Substitutions in a minibinder for a Sphingomonas Hpt domain

The target is an Hpt domain-containing protein from Sphingomonas.

Target sequence: MATAYRQDDENDMAAATRLCGRIAVLEADLPTLSLDRLMQRVVEIRGTARLHGLSAVVGIAAELATAIGRDGRAALIRPYLAGLREACGCAPGDDHAVHALLASISVRFAD

Starting binder sequence: SAENTERIMLAVLRSILEMVREGEITKKELSKVLKGIRKAARKYLPDHPEAQERLEKLMEEIEEEHKKKS

A model of the two together, with the target as the first chain:
């Protein structure tokens, strides 16, 4: 019973750790990726996050995808990805952290 | 949570500092982003003056670094 519960938790924790690493790799790859490839990576991150209940990552990735499609702004994208990577550690439903990140980036969009 | 909020805002600020060091952000863009982050910190961390102070010190360092690059 305890082993089965820990297996489910370890699976979600392992997925969050891999996702954090994938976002870090995306940050490193950013100067060489086309916007189409960047968008594809962000959509894949969002899908994985949705599967594992990482709602903070889902929300932020959706807004990042919108920003890329509208502006293609490499300067904003790097801070977005840094925040997205840190959001992998947020509990499901941590709306406070999501709103704070989006508020920071939203000022940039209203520009 | 406040801890998550501060951690995320610090990561955003560190990324902006790197952009300043690499010359990838204009003074106008930096001013707008830091103004927004300062406003967000007051809104989402109102009961955490120590966290707000840590964020403010980093924002001041970013502005100082930008002056050197300009």

All structures and binding changes described here are a computational model's predictions, not experimental observations.

Round 1. Q: What does A40->G, in the binder's second helix, do to the starting design? A: Predicted affinity increases. A40 only grazes target A100, A103 and S104, and glycine is similarly marginal, near L101 and S104. However, binder I37 gains contact with target I105. Removing the methyl group may let the helix settle against this hydrophobic surface. The variant becomes the working design.

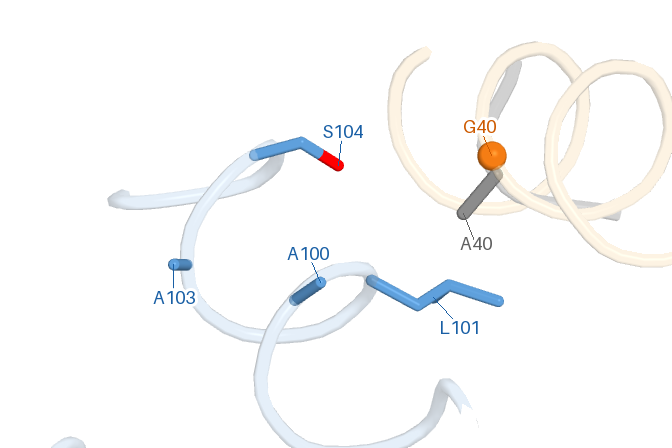
A40->G near target A100, L101, A103 and S104, with the old side chain gray, the new one orange and target residues blue. In every panel, a dashed line is a polar contact in that particular model; the text follows the consensus of the predictions, so the two can differ.

Round 2. Q: How does the working design fare with M9->Y and I16->L in the first helix and G40->V in the second? A: It becomes a poorer predicted binder. Flexible M9 lies against target L101 and L102, whereas tyrosine keeps only L101. L16 meets target P79 as isoleucine does, and V40 makes firmer contact with target L101 than glycine. Losing L102 or restoring bulk at position 40 could be costly, but the effects cannot be separated. None is kept.

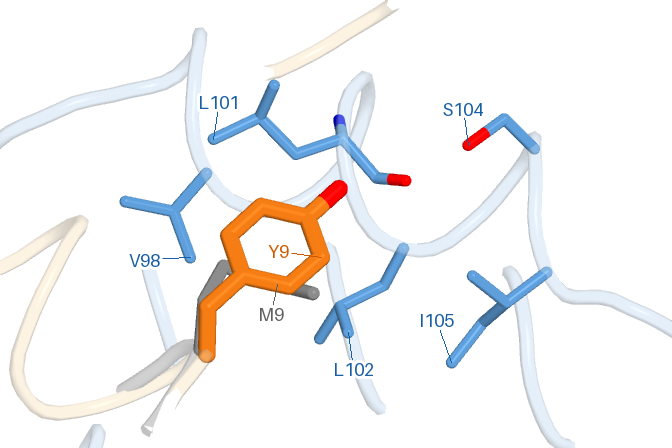
M9->Y beside target V98, L101, L102, S104 and I105.

Round 3. Q: What follows from N4->S in the first helix with E29->Q and V33->I in the second? A: Predicted binding is reduced. S4 preserves the hydrogen bond to target D94 but gives up asparagine's contact with C90. Q29 still rests on target F109, while I33 keeps L76 and trades F109 for I105. Binder K32 gains target F109, and binder Y44 gains a backbone hydrogen bond to target H96. These mixed changes identify no clear cause, and the working design stands.

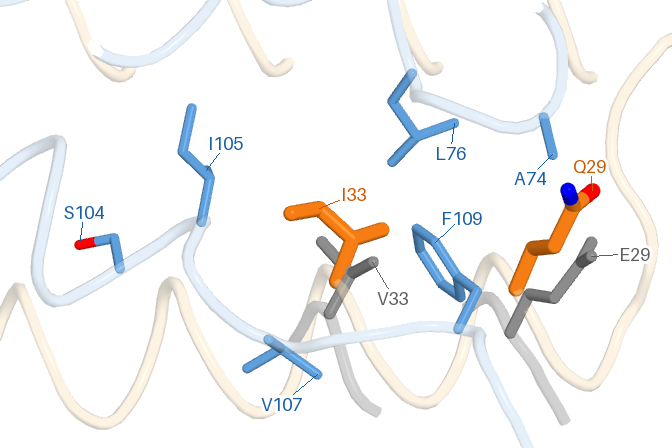
V33->I and E29->Q near target L76, I105, V107 and F109.

Round 4. Q: What happens when the first helix takes I8->T, S15->E and E18->Y? A: Predicted affinity decreases sharply. I8 nestles among target G83, E86, A87 and V98, while the smaller, more polar threonine meets only E86 and L101. E15 forms a salt bridge with target R78 and touches A82, but loses serine's hydrogen bond to the R78 backbone and its contact with P79. Y18 drifts clear of the target, where glutamate brushes R78, and binder E22 loses its salt bridge to that arginine. The new charge pair apparently cannot offset the losses, and all three are dropped.

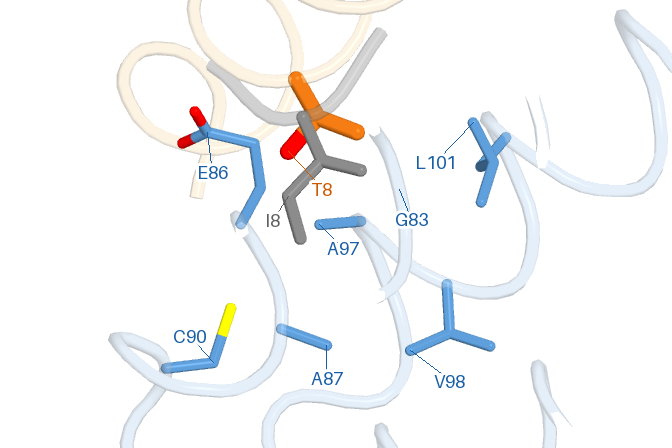
I8->T among target G83, E86, A87, V98 and L101.

Round 5. Q: What is the effect of Y44->V in the second helix? A: Predicted binding is essentially unchanged. Tyrosine lies against target A100 and L101, and valine against A97 and L101. A small hydrophobic group seems to serve here about as well as an aromatic ring. The working design retains Y44.

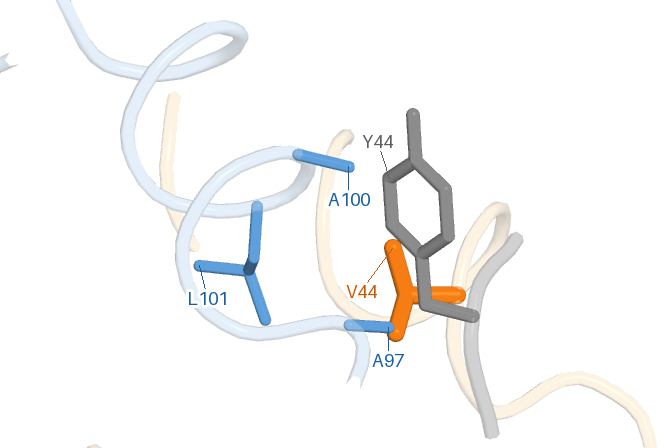
Y44->V beside target A97, A100 and L101.

Round 6. Q: What about I25->V, in the loop between the binder's helices? A: The two designs are about level by the score. Isoleucine reaches target F109, whereas valine, one carbon shorter, makes no lasting contact. This suggests that the loop's contact with F109 contributes little. I25 stays.

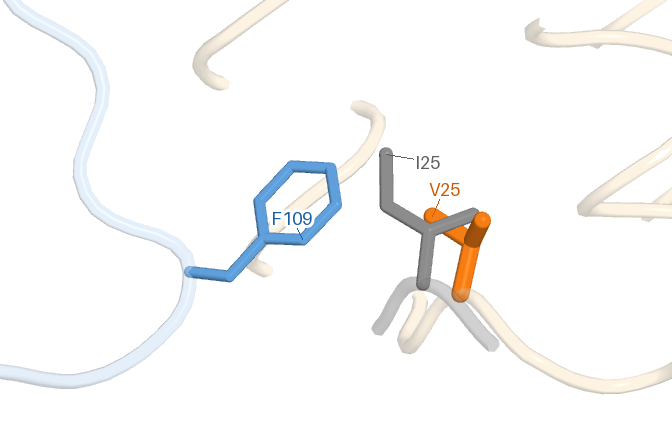
I25->V near target F109.

Round 7. Q: How does E29->G in the second helix compare with the working design? A: Predicted affinity holds about steady. Glutamate leans on the ring of target F109, which glycine scarcely reaches. F109 sits in a loop near the end of the target chain, and this contact with it also appears dispensable. The substitution is not adopted.

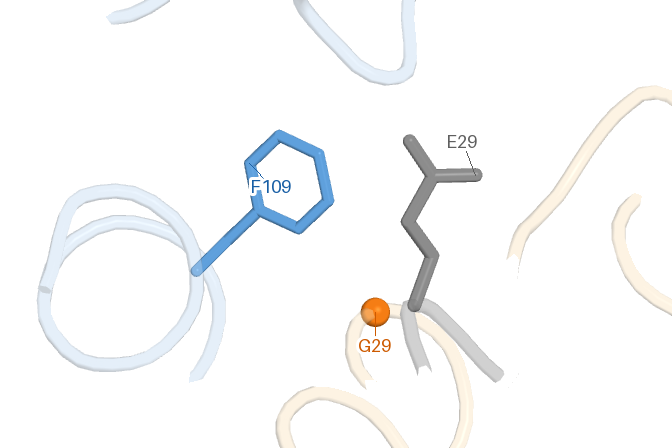
E29->G near target F109.

Round 8. Q: What comes of R7->N in the first helix? A: This substitution is expected to reduce affinity. Arginine forms a salt bridge with target E86 and a hydrogen bond to its backbone. Asparagine still touches E86 but makes neither bond. A short, neutral side chain is plausibly a poorer neighbor for this acidic residue than a long, positive one. R7 remains.

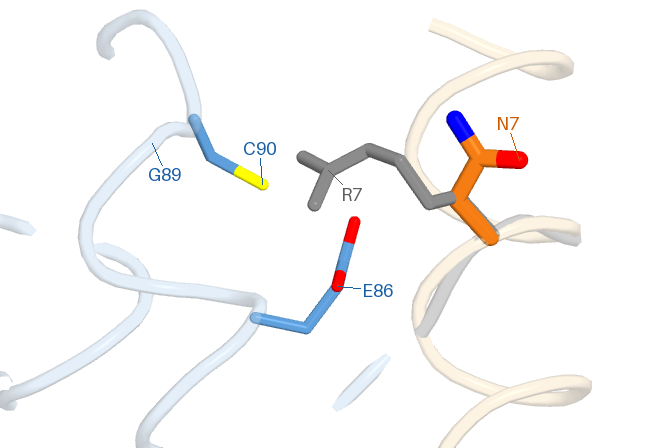
R7->N beside target E86, G89 and C90.

Round 9. Q: What does V12->E do in the middle of the first helix? A: The variant is inferior by the score. Valine contacts target P79 and L102, but glutamate keeps only P79, and binder I37 loses target I105. A carboxylate is costly to shield from water and probably suits this nonpolar patch poorly. The working design is unaltered.

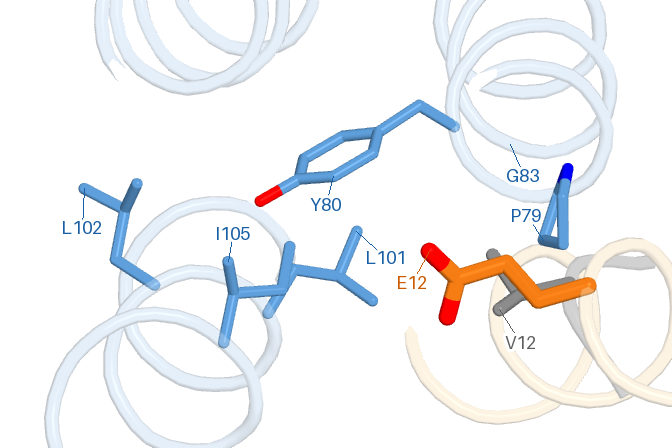
V12->E facing target P79, Y80, L102 and I105.

Round 10. Q: What results from A41->V in the second helix? A: Predicted binding stays much the same. Alanine and valine both merely skim target L101, so the extra methyl groups seem to find little to engage. A41 is retained.

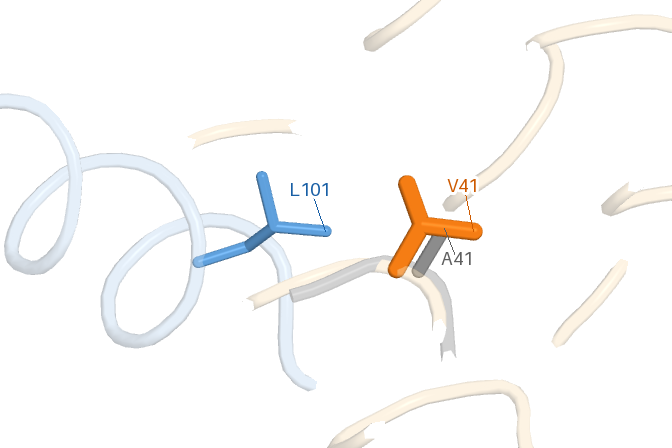
A41->V near target L101.

Round 11. Q: How does R7->K fare in the first helix? A: There is no appreciable change in predicted affinity. Lysine lies against target E86 without arginine's salt bridge or hydrogen bond to the backbone, and binder I8 gains contact with target I60. Asparagine loses the same bonds in round 8, so their loss alone cannot explain that result. Lysine's length and positive charge may suffice, or the I60 contact may compensate. The working design keeps arginine.

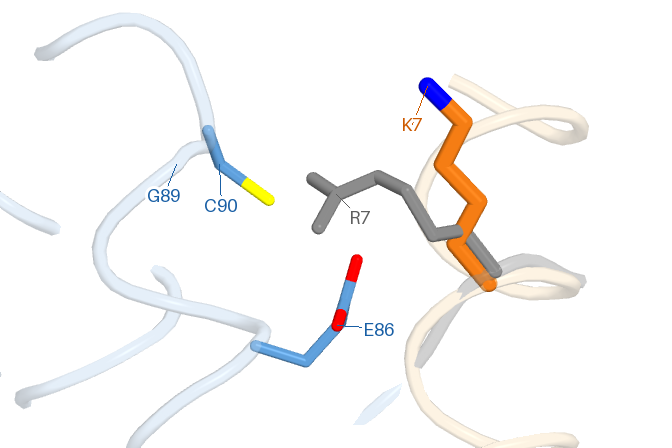
R7->K beside target E86, G89 and C90.

Round 12. Q: What is the outcome of N4->M and E22->Q in the first helix with A41->G in the second? A: The result is a poorer predicted binder. M4 touches target G89 and C90 but lacks asparagine's hydrogen bond to D94. Neutral Q22 loses the salt bridge to target R78, G41 loses a faint contact with target L101, and binder R7 no longer bonds to the backbone of target E86. The polar losses are likely contributors, though none is isolated. The set is discarded.

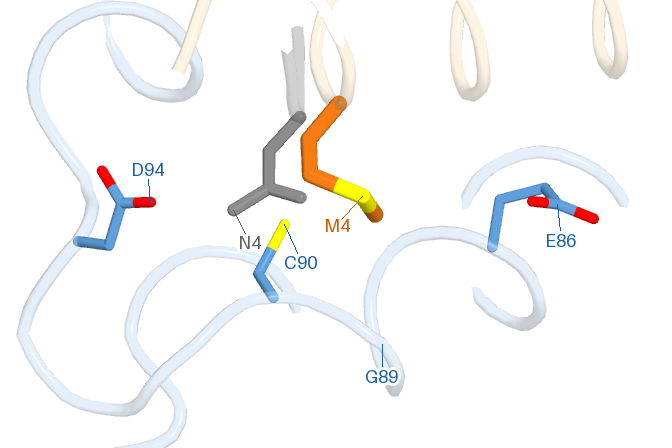
N4->M near target E86, G89, C90 and D94.

Round 13. Q: What happens with S1->K at the binder's N-terminus plus V33->F and Y44->M in the second helix? A: Predicted binding is greatly reduced. S1 makes a backbone hydrogen bond to target D94, whereas lysine only hovers by D94 and D95, and binder N4 loses its own bond to D94. F33 keeps target L76 and exchanges F109 for I105. M44 meets target A97 and L101, like the tolerated valine of round 5. Release of the D94 loop is a plausible cause, though F33 may contribute. Nothing carries forward.

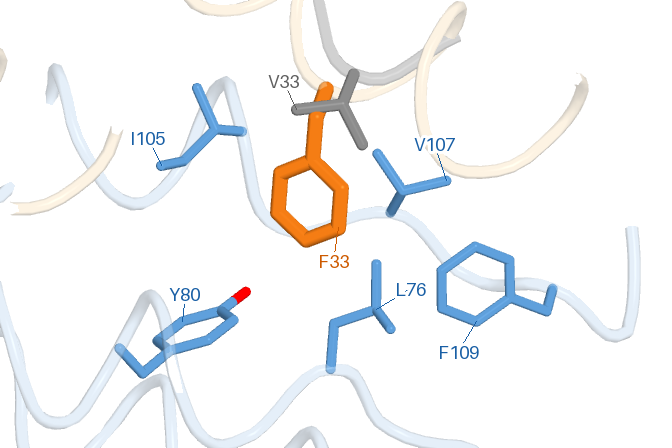
V33->F near target L76, Y80, I105 and F109.

Round 14. Q: How do I8->F, E18->D and M19->K affect the first helix's fit? A: The variant is far inferior by the score, and the model cannot place it reliably, so its contacts are unknown. In the working design, I8 sits against target G83, E86, A87 and V98, M19 covers target L76 and P79, and E18 hardly engages target R78. A rigid ring may crowd the first site, and a charge may suit the second poorly, but both ideas are conjecture. The working design stands.

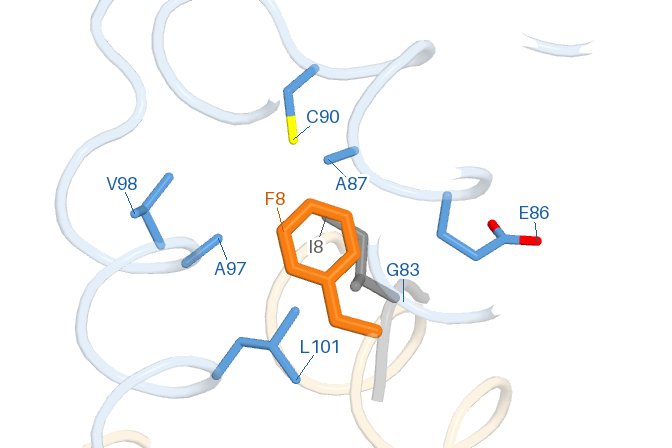
I8->F among target G83, E86, A87, V98 and L101.

Round 15. Q: What follows from S1->D at the N-terminus with T5->E and R7->Q in the first helix? A: Predicted affinity falls steeply, and no trustworthy bound arrangement emerges. The original residues supply a backbone hydrogen bond to target D94 (S1), contact with V98 (T5) and a salt bridge to E86 (R7). Adding acids and removing a positive charge could repel target E86, D94 and D95, although no reliable structure confirms this. All three are set aside.

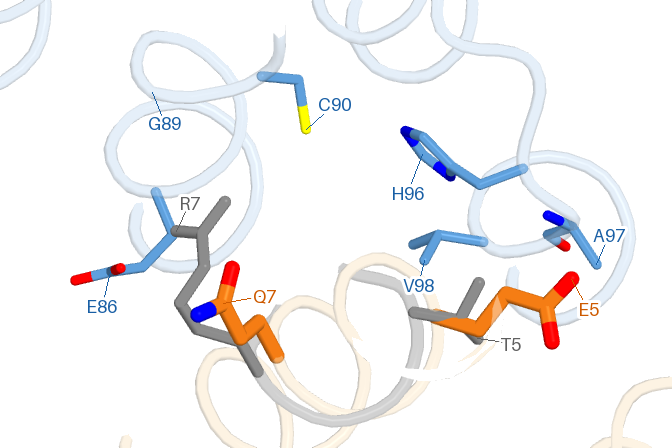
R7->Q and T5->E, laid onto the earlier design's pose, near target E86, H96, A97 and V98.

Round 16. Q: What do S1->A at the N-terminus, M9->I in the first helix and I25->V in the loop do together? A: They are expected to reduce affinity. A1 touches target H96 and loses the hydrogen bond to D94. Branched I9 fails to maintain methionine's contacts with target L101 and L102, and V25 again lets go of target F109. Since I25->V alone is neutral, positions 1 and 9 are the likelier causes. None is adopted.

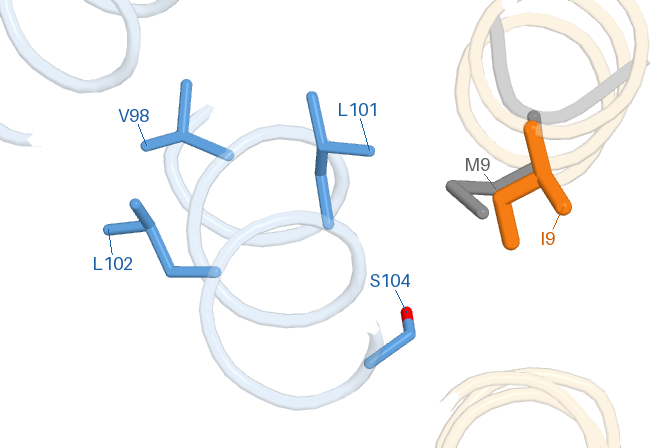
M9->I near target V98, L101, L102 and S104.

Round 17. Q: What is the effect of S1->L at the N-terminus? A: This makes a much poorer predicted binder. Leucine rests against target H96, and the backbone hydrogen bond to D94 disappears, as it does with lysine and alanine. Although the bond involves backbone, a small polar serine may help seat the terminus against this acidic loop. S1 stays.

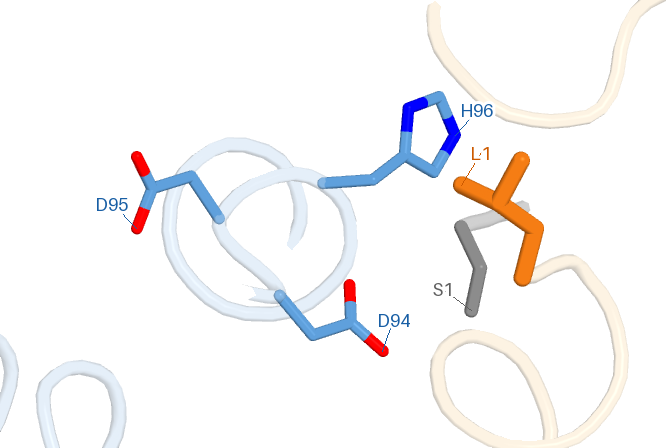
S1->L beside target D94, D95 and H96.

Round 18. Q: How does the design fare with N4->S and V12->F in the first helix and Y44->A in the second? A: Predicted binding is improved. F12 keeps valine's contacts with target P79 and L102 and extends to Y80 and I105. S4 retains the hydrogen bond to target D94 while losing C90, and A44 retains target L101 while losing A100. Binder T5 gains a hydrogen bond to the backbone of target A97, binder I8 reaches target I60, and binder K32 meets target F109, although binder R7 loses its bond to the backbone of target E86. Fuller coverage of the nonpolar patch by F12 is an appealing explanation, but no substitution is isolated. All three enter the working design.

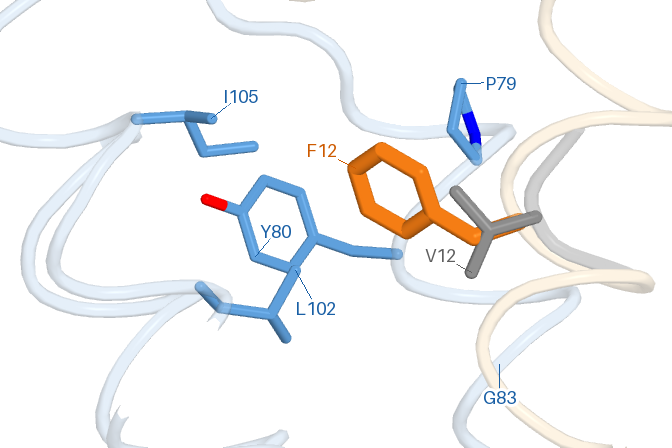
V12->F facing target P79, Y80, L102 and I105.

Round 19. Q: What happens when the first helix takes S4->N, I8->L and F12->V? A: Predicted affinity decreases greatly. The binder shifts on the target. N4 keeps target D94 and regains C90. L8 keeps target E86 and A87 but exchanges I60, G83 and V98 for C90, A97 and L101. V12 touches target P79 and L101, abandoning Y80, L102 and I105. Binder S1 loses a backbone bond to target D95, and binder T5 loses target A97 and V98. Gains between binder R7, M9 and E18 and target E86, A100 and R78, respectively, evidently do not compensate. N4 and V12 both occur in the previous working design, so leucine's different shape is a suspect, though it is not tested alone. The variant is dropped.

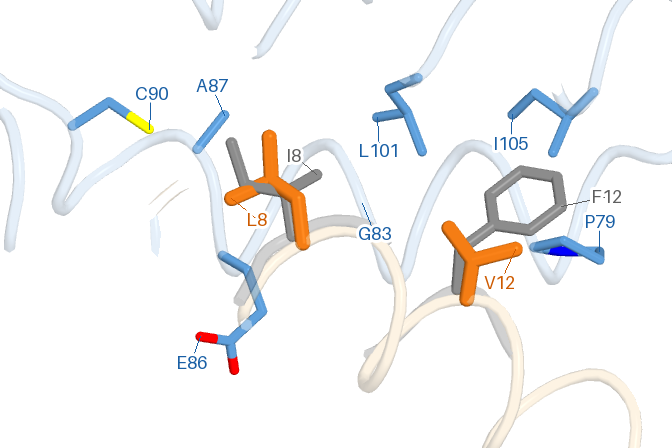
I8->L and F12->V near target P79, G83, E86, A87, L101 and I105.

The best design overall comes from round 18 and carries N4->S, V12->F, A40->G and Y44->A. It is a far better predicted binder than the starting design, and its interface is modelled with confidence.

Final binder sequence: SAESTERIMLAFLRSILEMVREGEITKKELSKVLKGIRKGARKALPDHPEAQERLEKLMEEIEEEHKKKS

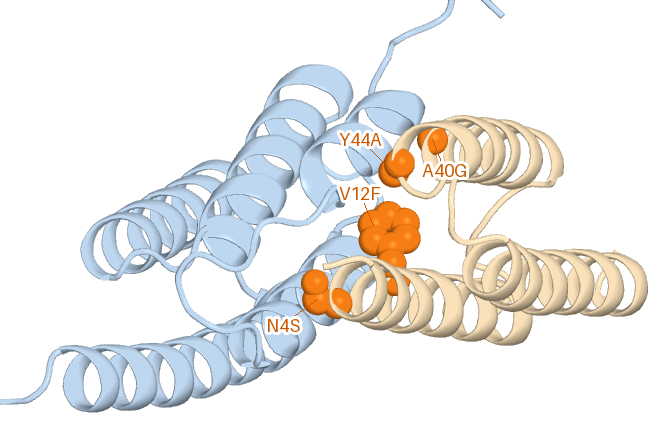
The whole final complex, with the target pale blue, the binder pale orange and side chains that differ from the start as orange spheres.

The predictions favor a first helix that presents well-fitted hydrophobic side chains: isoleucine at position 8 against target I60, G83, A87 and V98, methionine at 9 against L101 and L102, and phenylalanine at 12 across P79, Y80, L102 and I105. Binder I16 and M19 extend this face over target P79, with M19 also covering L76. The preferences at 8 and 9, and for phenylalanine at 12, rest on combined substitutions.

Around this core, the predictions favor serine at binder position 1 and a small hydrogen-bonding residue at 4 for target D94, with T5 bonding to the backbone of target A97. Position 7 does best with a long, positive side chain beside target E86. Binder S15 bonds to the backbone of target R78, while E22 and E24 pair with its charge. On the second helix, glycine is favored at 40, with I37 against target I105. Position 44 tolerates smaller hydrophobic residues, and the contacts from 25 and 29 to target F109 seem individually dispensable.

The predictions argue against an acid at binder position 12, leucine at 1 and asparagine at 7. With less certainty, they also disfavor reshaping I8 or M9 and adding negative charge near the target's acidic D94 loop.